# Changing a minibinder against a Streptomyces anti-sigma-factor antagonist

The starting design is a 71-residue minibinder that rests mainly its second and third helices against its target, an anti-sigma-factor antagonist from Streptomyces.

Target sequence: MLTESGGSIEIVAHEHALVIVLSGSFDFSDRNDLDPVWEEAARRQTRAVVVDLAAVDFGDSTLLNWLIAGLRLQQRLERVFVLAGPFHEAVDRLFTVTGLDRAITRTPTRQDALDLSKPTP

Starting binder: MRRRVTPEEIERYAERLAAVFERAGLDPGVPELEEHLSFLTEKSRNGYEALRNLLEAAEELAEIIIEQRRQ

Here is the predicted structure of the unmutated complex.
């Protein structure tokens, strides 16, 4: 779907994970596009939720608060929660100054996040 | 009415963020924290609100980290 800022949100089901793909920039104007995504994710059966941020070139506290809400939801549902990069500089700085990178697992690529979502033998 | 944040305001918020990290038991400070804050606030329509919102997010993340360690 297209957001108010002209980016996109896509939800893709994989065998062991639900992948939420964000593209573009995200600020307060996008909150009504972002909030329903967590309700949809909670309705899906999955071991893991991956947020792919590789195509996100800007975010502010709206993006942060959305990710924090997602973290708390997946913890409540006992799901693996991973952010997939690579991360644009603006997004990486946002995570660094708030400590988000210490609270949520990040991987360099979507494939790495999907590998973490697989059951181990 | 856009107001640019001053270096003194950035330094104050950097100190508050460092205190949040310390409370959560995180590693020593973020290298170049003031440069990161300056960058992030220049992209904002209101730099002062941006600093406050970043601090609030950091405070919530710190509580999450502390809760994770108690379990």
């Amino acid at each position: 779907m297209l957001t108010e800022s002209g980016g996109s949100i896509e939800i893709v089901a994989h065998e062991h994970a639900l992948v939420i793909v964000l593209s573009g920039s995200f600020d307060f104007s996008d909150r009504n596009d972002l909030d329903p995504v967590w309700e949809e994710a909670a309705r899906r059966q999955t071991r893991a939720v991956v947020v792919d941020l590789a195509a996100v070139d800007f975010g502010d506290s709206t993006l942060l608060n959305w990710l924090i809400a997602g973290l708390r939801l997946q913890q409540r549902l006992e799901r693996v929660f991973v952010l997939a990069g690579p991360f644009h500089e603006a997004v990486d700085r946002l995570f660094t100054v708030t400590g988000l990178d210490r609270a949520i697992t990040r991987t360099p690529t979507r494939q790495d996040a999907l590998d973490l979502s697989k059951p181990t033998p | 009415m856009r107001r640019r944040v001053t270096p003194e305001e950035i330094e104050r918020y950097a100190e508050r963020l460092a205190a949040v990290f310390e409370r959560a038991g995180l590693d020593p400070g973020v290298p170049e924290l003031e440069e990161h804050l300056s960058f992030l606030t220049e992209k904002s329509r209101n730099g002062y609100e941006a600093l406050r919102n970043l601090l609030e997010a950091a405070e919530e993340l710190a509580e999450i980290i502390i809760e994770q360690r108690r379990q």

In binder helix 2, Leu33, His36, Leu37 and Leu40 gather around target Val97. In helix 3, Leu54, Ala58 and Leu61 cover target Thr98, while Glu60 and Glu67 form salt bridges with target Arg72.

All structures and outcomes here are computed predictions, not measurements. Each mutant is made from, and compared with, the best design so far, called the parent.

## 1. F39Y

Is F39Y better, worse or the same as the parent for binding? About the same, by prediction. Tyrosine lies against target Ala90 and Arg93 just as binder Phe39 does, so this helix 2 site seems indifferent to the added hydroxyl. The change is not kept.

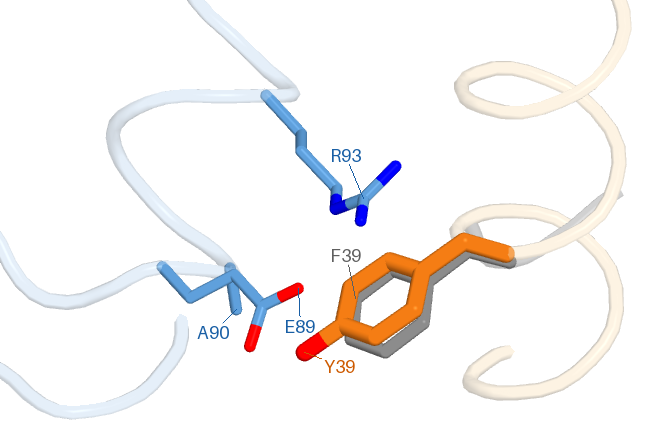
F39Y beside target Glu89, Ala90 and Arg93, with the old side chain gray, the new one orange and target residues blue. These views use one predicted model apiece and draw its polar contacts as dashes; the description keeps to bonds found in a majority of the models.

## 2. H36Y + A58Y

Does H36Y + A58Y retain less affinity than the parent? Yes, it is predicted to retain far less. Binder Tyr36 reaches target Leu94 but lacks histidine's hydrogen bond to target Arg93, and binder Tyr58 still meets target Thr98. Binder Leu33 and Leu37 both lose target Val97. The larger rings may wedge the surfaces apart, though neither can be blamed alone.

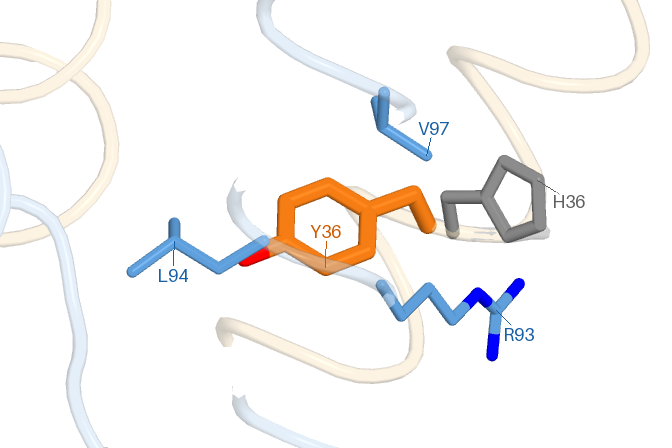
H36Y near target Arg93, Leu94 and Val97, with the old binder laid onto the new pose.

## 3. L17Q + A57G

Does L17Q + A57G sacrifice binding strength? No, predicted strength improves, and this mutant becomes the parent. In helix 1, binder Gln17 only grazes target Val97, as leucine did. In helix 3, Gly57 gives up alanine's packing against target Leu64. Binder Tyr13 gains a hydrogen bond to the target's Val97 backbone, suggesting a favorable resettling that cannot be assigned to either change.

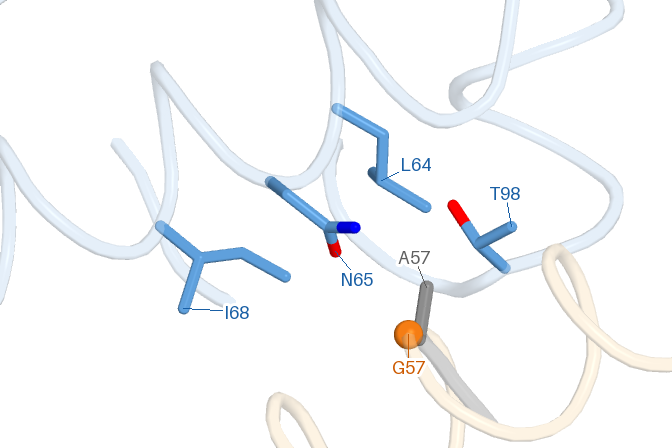
A57G near target Leu64, Asn65, Ile68 and Thr98.

## 4. P28K

Should we expect P28K to boost binding? No, expect little change, and the parent stays. Binder Pro28 sits in a loop without lasting target contact, and lysine merely brushes target Thr96 and Asp101, forming no salt bridge. Binder Gln17 replaces Tyr13 in bonding to the target's Val97 backbone, apparently an even trade.

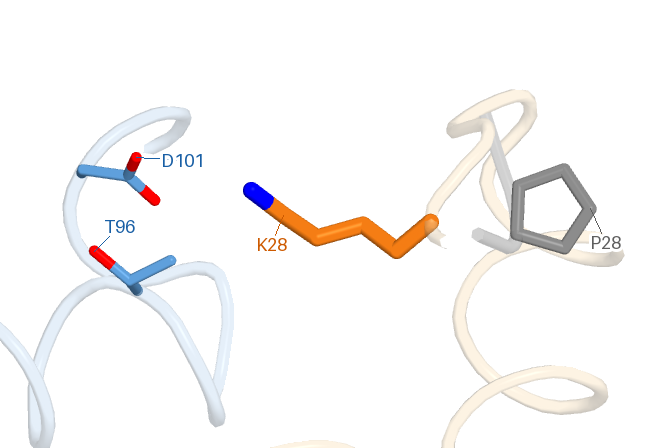
P28K near target Thr96 and Asp101.

## 5. L61Y

How does L61Y compare with the parent in affinity? It is predicted to fall far short. Binder Leu61, in helix 3, nestles among target Ile68, Thr98 and Leu100. The mutant cannot be placed reliably, so its contacts are unknown, but a bulky ring with a polar tip probably fits this largely nonpolar hollow poorly.

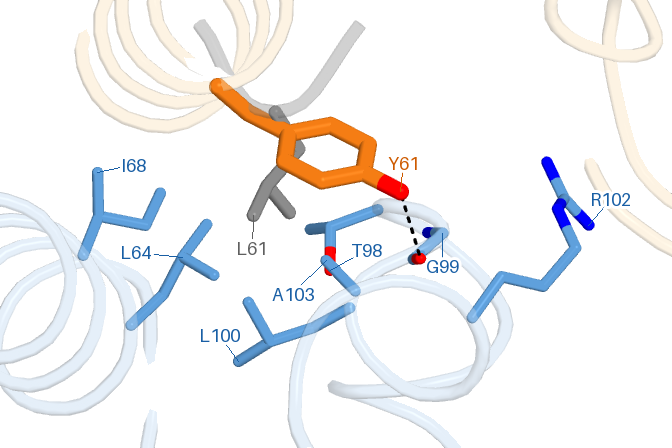
L61Y among target Leu64, Ile68, Thr98 and Leu100.

## 6. L61A + Q68F

Does L61A + Q68F bind less well than the parent? Yes, far less well, as modelled. Binder Ala61 keeps target Leu100 but no longer reaches Ile68 or Thr98. Farther along helix 3, Phe68 trades glutamine's hydrogen bond to the target's Ala103 backbone for contact with target Gln75. Both the underfilled hollow and the missing bond may contribute.

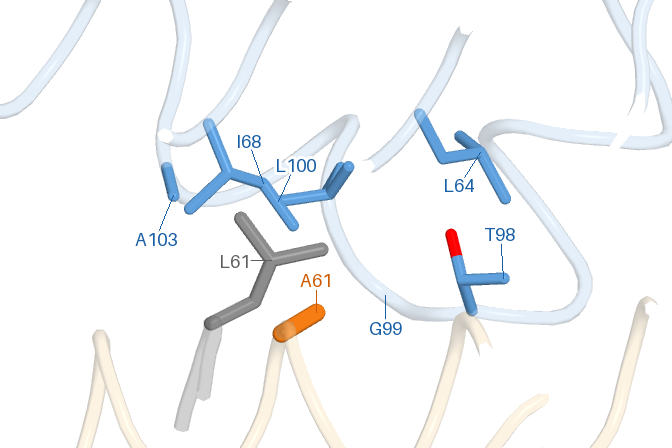
L61A among target Leu64, Ile68, Thr98 and Leu100.

## 7. F39E

Is F39E better, worse or the same for binding? Far worse, by prediction. Binder Glu39 forms a salt bridge with target Arg93, but the ring's packing against target Ala90 and Arg93 disappears, and binder His36 and Leu40 lose their hold on that arginine. Since tyrosine is tolerated here, a broad aromatic face seems more valuable than a complementary charge.

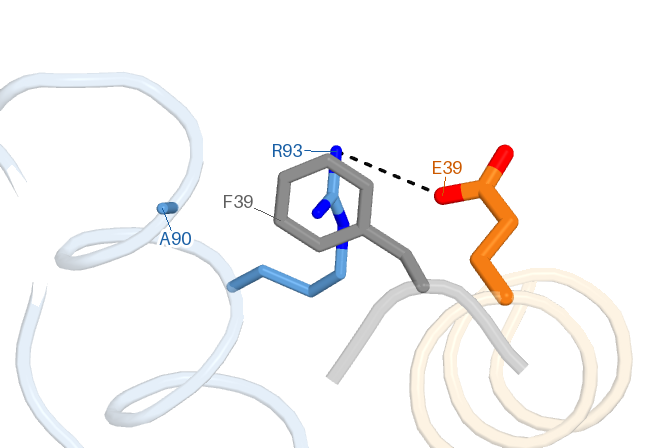
F39E beside target Ala90 and Arg93.

## 8. L54A + E63F

Does L54A + E63F retain less affinity than the parent? Yes, computed affinity is much lower. In the parent's helix 3, Leu54 rests on target Thr98 and Glu63 skims target Arg72. The mutant's placement is too uncertain to explain the result, though losing nonpolar bulk, or an acid near the arginine, could matter.

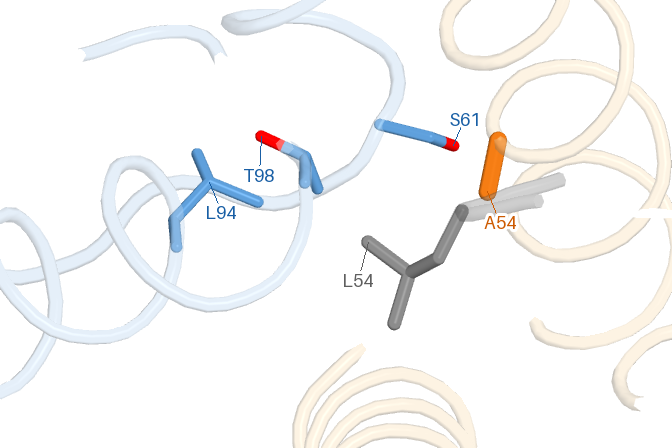
L54A near target Ser61, Leu94 and Thr98.

## 9. L37Y + E60H

Does L37Y + E60H sacrifice binding strength? Yes, a large loss is predicted. Binder Tyr37 keeps leucine's contact with target Val97. Binder His60 stays against target Ile68, but the salt bridges from binder positions 60 and 67 to target Arg72 both vanish. A mostly neutral histidine cannot replace glutamate's charge, a plausible cause, although the tyrosine may also cost something.

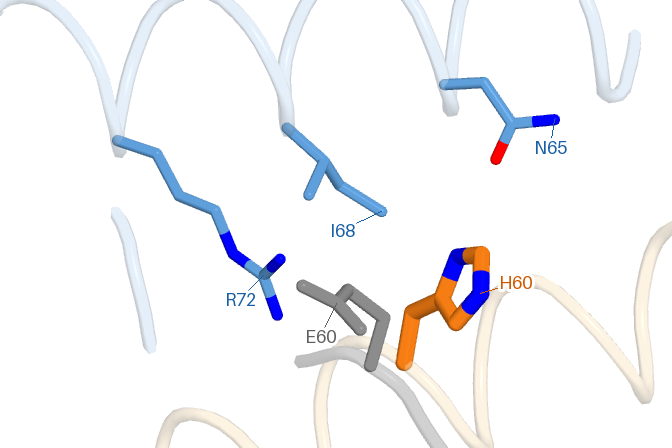
E60H near target Asn65, Ile68 and Arg72.

## 10. F39Y + I64A

Should we expect F39Y + I64A to boost binding? No, expect a steep decline. Binder Tyr39 preserves its contacts and was neutral alone in the starting design, so suspicion falls on I64A. Binder Ile64, in helix 3, presses against target Leu71 and Arg72, which the short alanine scarcely reaches. Binder Glu67 also loses its salt bridge.

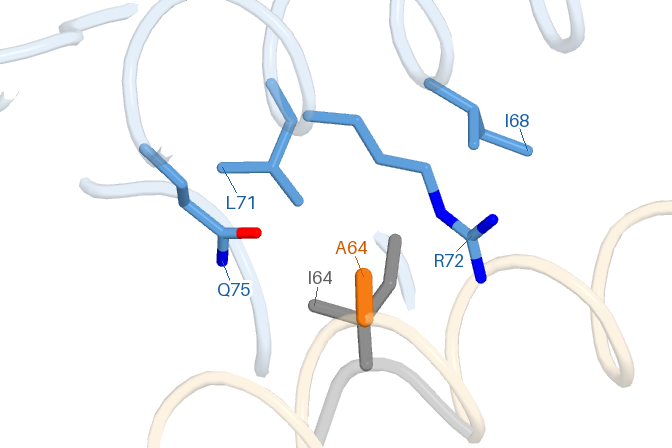
I64A near target Ile68, Leu71, Arg72 and Gln75.

## 11. F21I

How does F21I compare with the parent in affinity? The predictions match closely, and the parent stays. Binder Phe21, in helix 1, covers target Thr98, Gly99 and Arg102, whereas isoleucine only grazes target Val97. New contacts from binder His36 to target Leu94 and from binder Leu40 to target Phe58 may compensate.

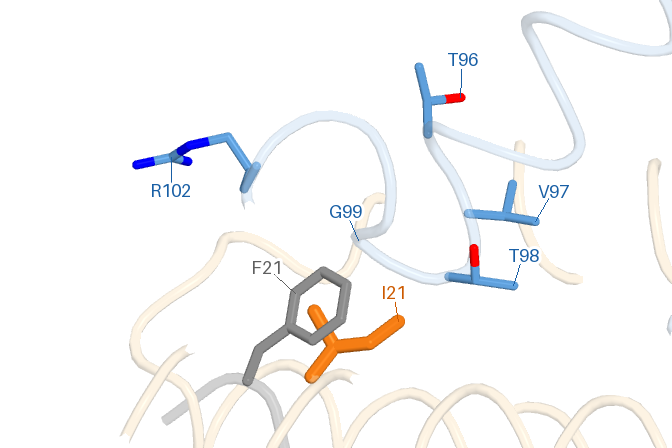
F21I near target Val97, Thr98, Gly99 and Arg102.

## 12. V30N + L61A

Does V30N + L61A bind less well than the parent? Yes, modelled binding is weaker. Binder loop position 30 hardly meets the target as either valine or asparagine. Binder Ala61 again keeps target Leu100 while losing Ile68 and Thr98. Two losses sharing L61A suggest that leucine's bulk matters, though neither mutant isolates it.

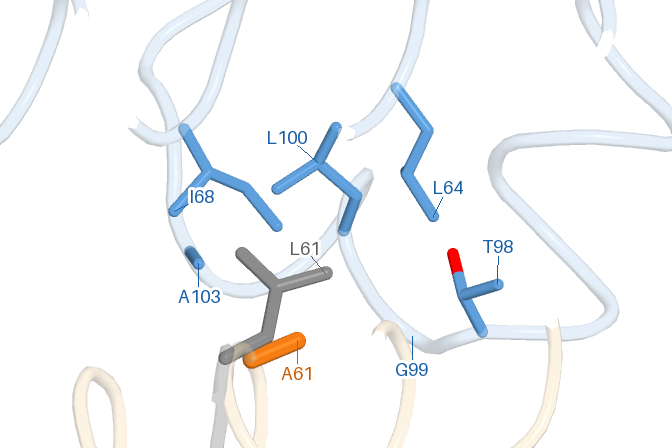
L61A near target Ile68, Thr98, Leu100 and Ala103.

## 13. L37V + I64Y

Is L37V + I64Y better, worse or the same for binding? Much worse, as computed. Binder Val37, shorter than leucine, nearly loses target Val97. Binder Tyr64 keeps target Leu71 and Arg72 and adds Gln75. Thinner packing in helix 2 or an awkward ring in helix 3 could be responsible; touching more residues need not mean fitting better.

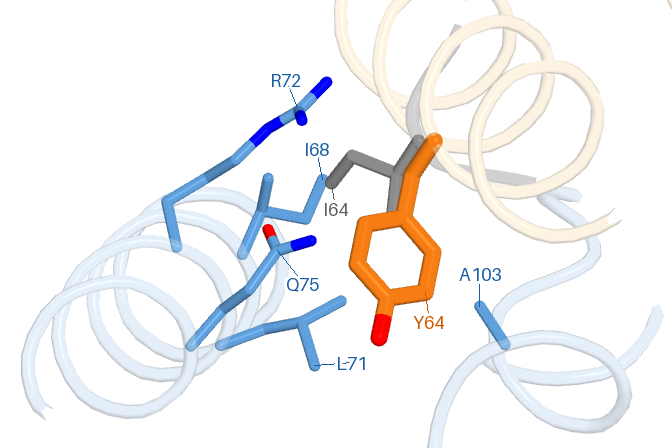
I64Y near target Leu71, Arg72 and Gln75.

## 14. F21L

Does F21L retain less affinity than the parent? No, it is predicted to hold more, and it becomes the parent. Binder Leu21 keeps target Thr98 while releasing Gly99 and Arg102. The shifts elsewhere match those with F21I, including binder Gln17 taking over the bond to the target's Val97 backbone. Leucine branches farther from the backbone than isoleucine, which may help it stay on target Thr98. The contacts do not fully explain its advantage over phenylalanine.

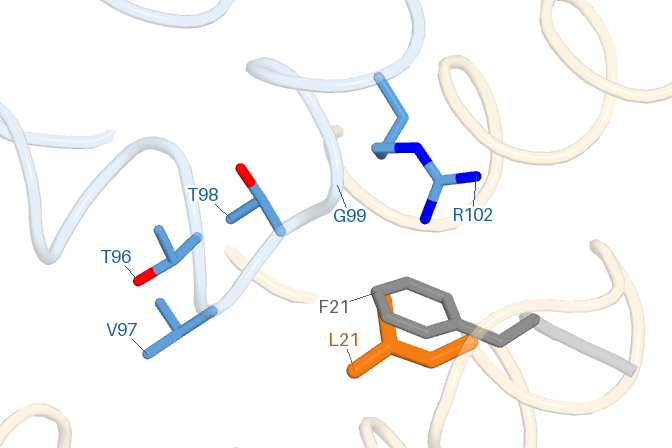
F21L near target Val97, Thr98, Gly99 and Arg102.

## 15. N46H

Does N46H sacrifice binding strength? Yes, predicted strength drops. Binder Asn46 lies in a loop with no stable target contact, and histidine only brushes target Phe28. Binder Ala58 loses target Thr98 while binder Leu54 gains target Ser61, shifts that offer no clear explanation.

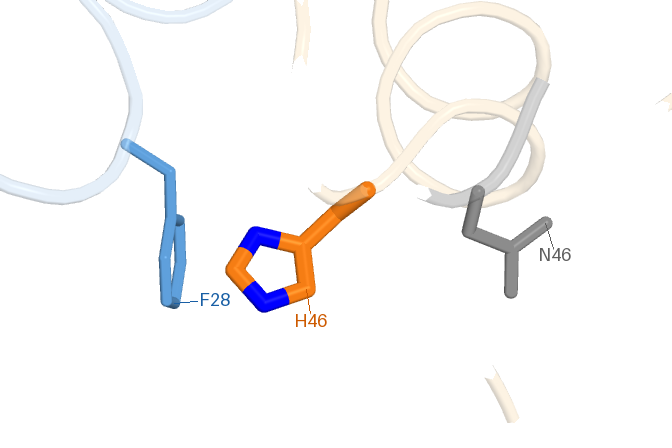
N46H near target Phe28.

## 16. L33Q + E60D

Should we expect L33Q + E60D to boost binding? No, expect a decline. Binder Gln33 still lies against target Val97 and bonds to its backbone, but binder Gln17 loses its own bond there. Binder Asp60 gives up both the packing against target Ile68 and the salt bridge with target Arg72. Aspartate keeps the charge but seems too short, although the two changes are not separated.

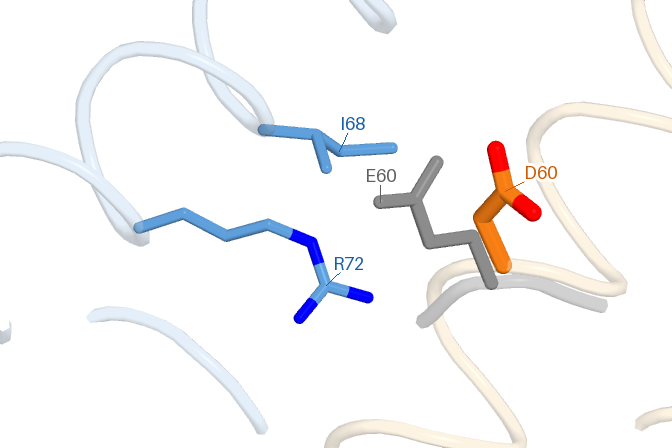
E60D near target Ile68 and Arg72.

## What the target wants

The best design overall carries L17Q + F21L + A57G. It is predicted to bind better than the start, with a confidently modelled interface.

Final binder: MRRRVTPEEIERYAERQAAVLERAGLDPGVPELEEHLSFLTEKSRNGYEALRNLLEGAEELAEIIIEQRRQ

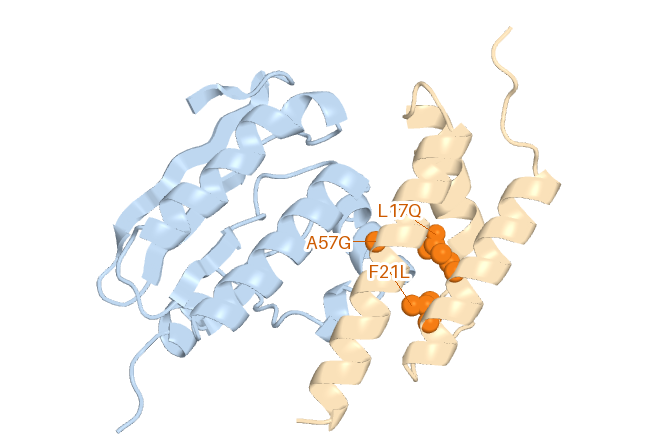
The final complex, with the target pale blue, the binder pale orange and side chains that differ from the start as orange spheres.

The predictions favor medium-sized nonpolar side chains around target Val97 and Thr98, supplied by binder Leu21, Leu33 and Leu54. They favor binder Leu61 in the hollow beside target Ile68 and Leu100, and binder Ile64 against target Leu71. Binder position 39 does best with an aromatic ring, either phenylalanine or tyrosine.

Around this core, the favored design has binder Glu60 reaching target Arg72 and binder His36 lying against target Arg93. Its Gln17 and Gln68 bond to the target backbone at Val97 and Ala103, though the benefit of Gln17 is seen only together with Gly57.

The predictions argue against tyrosine at binder position 61, glutamate at 39 and histidine at 46. Less certainly, because the changes came in pairs, they discourage shrinking 54, 61 or 64 to alanine, putting tyrosine at 36, 58 or 64, and shortening or neutralizing Glu60.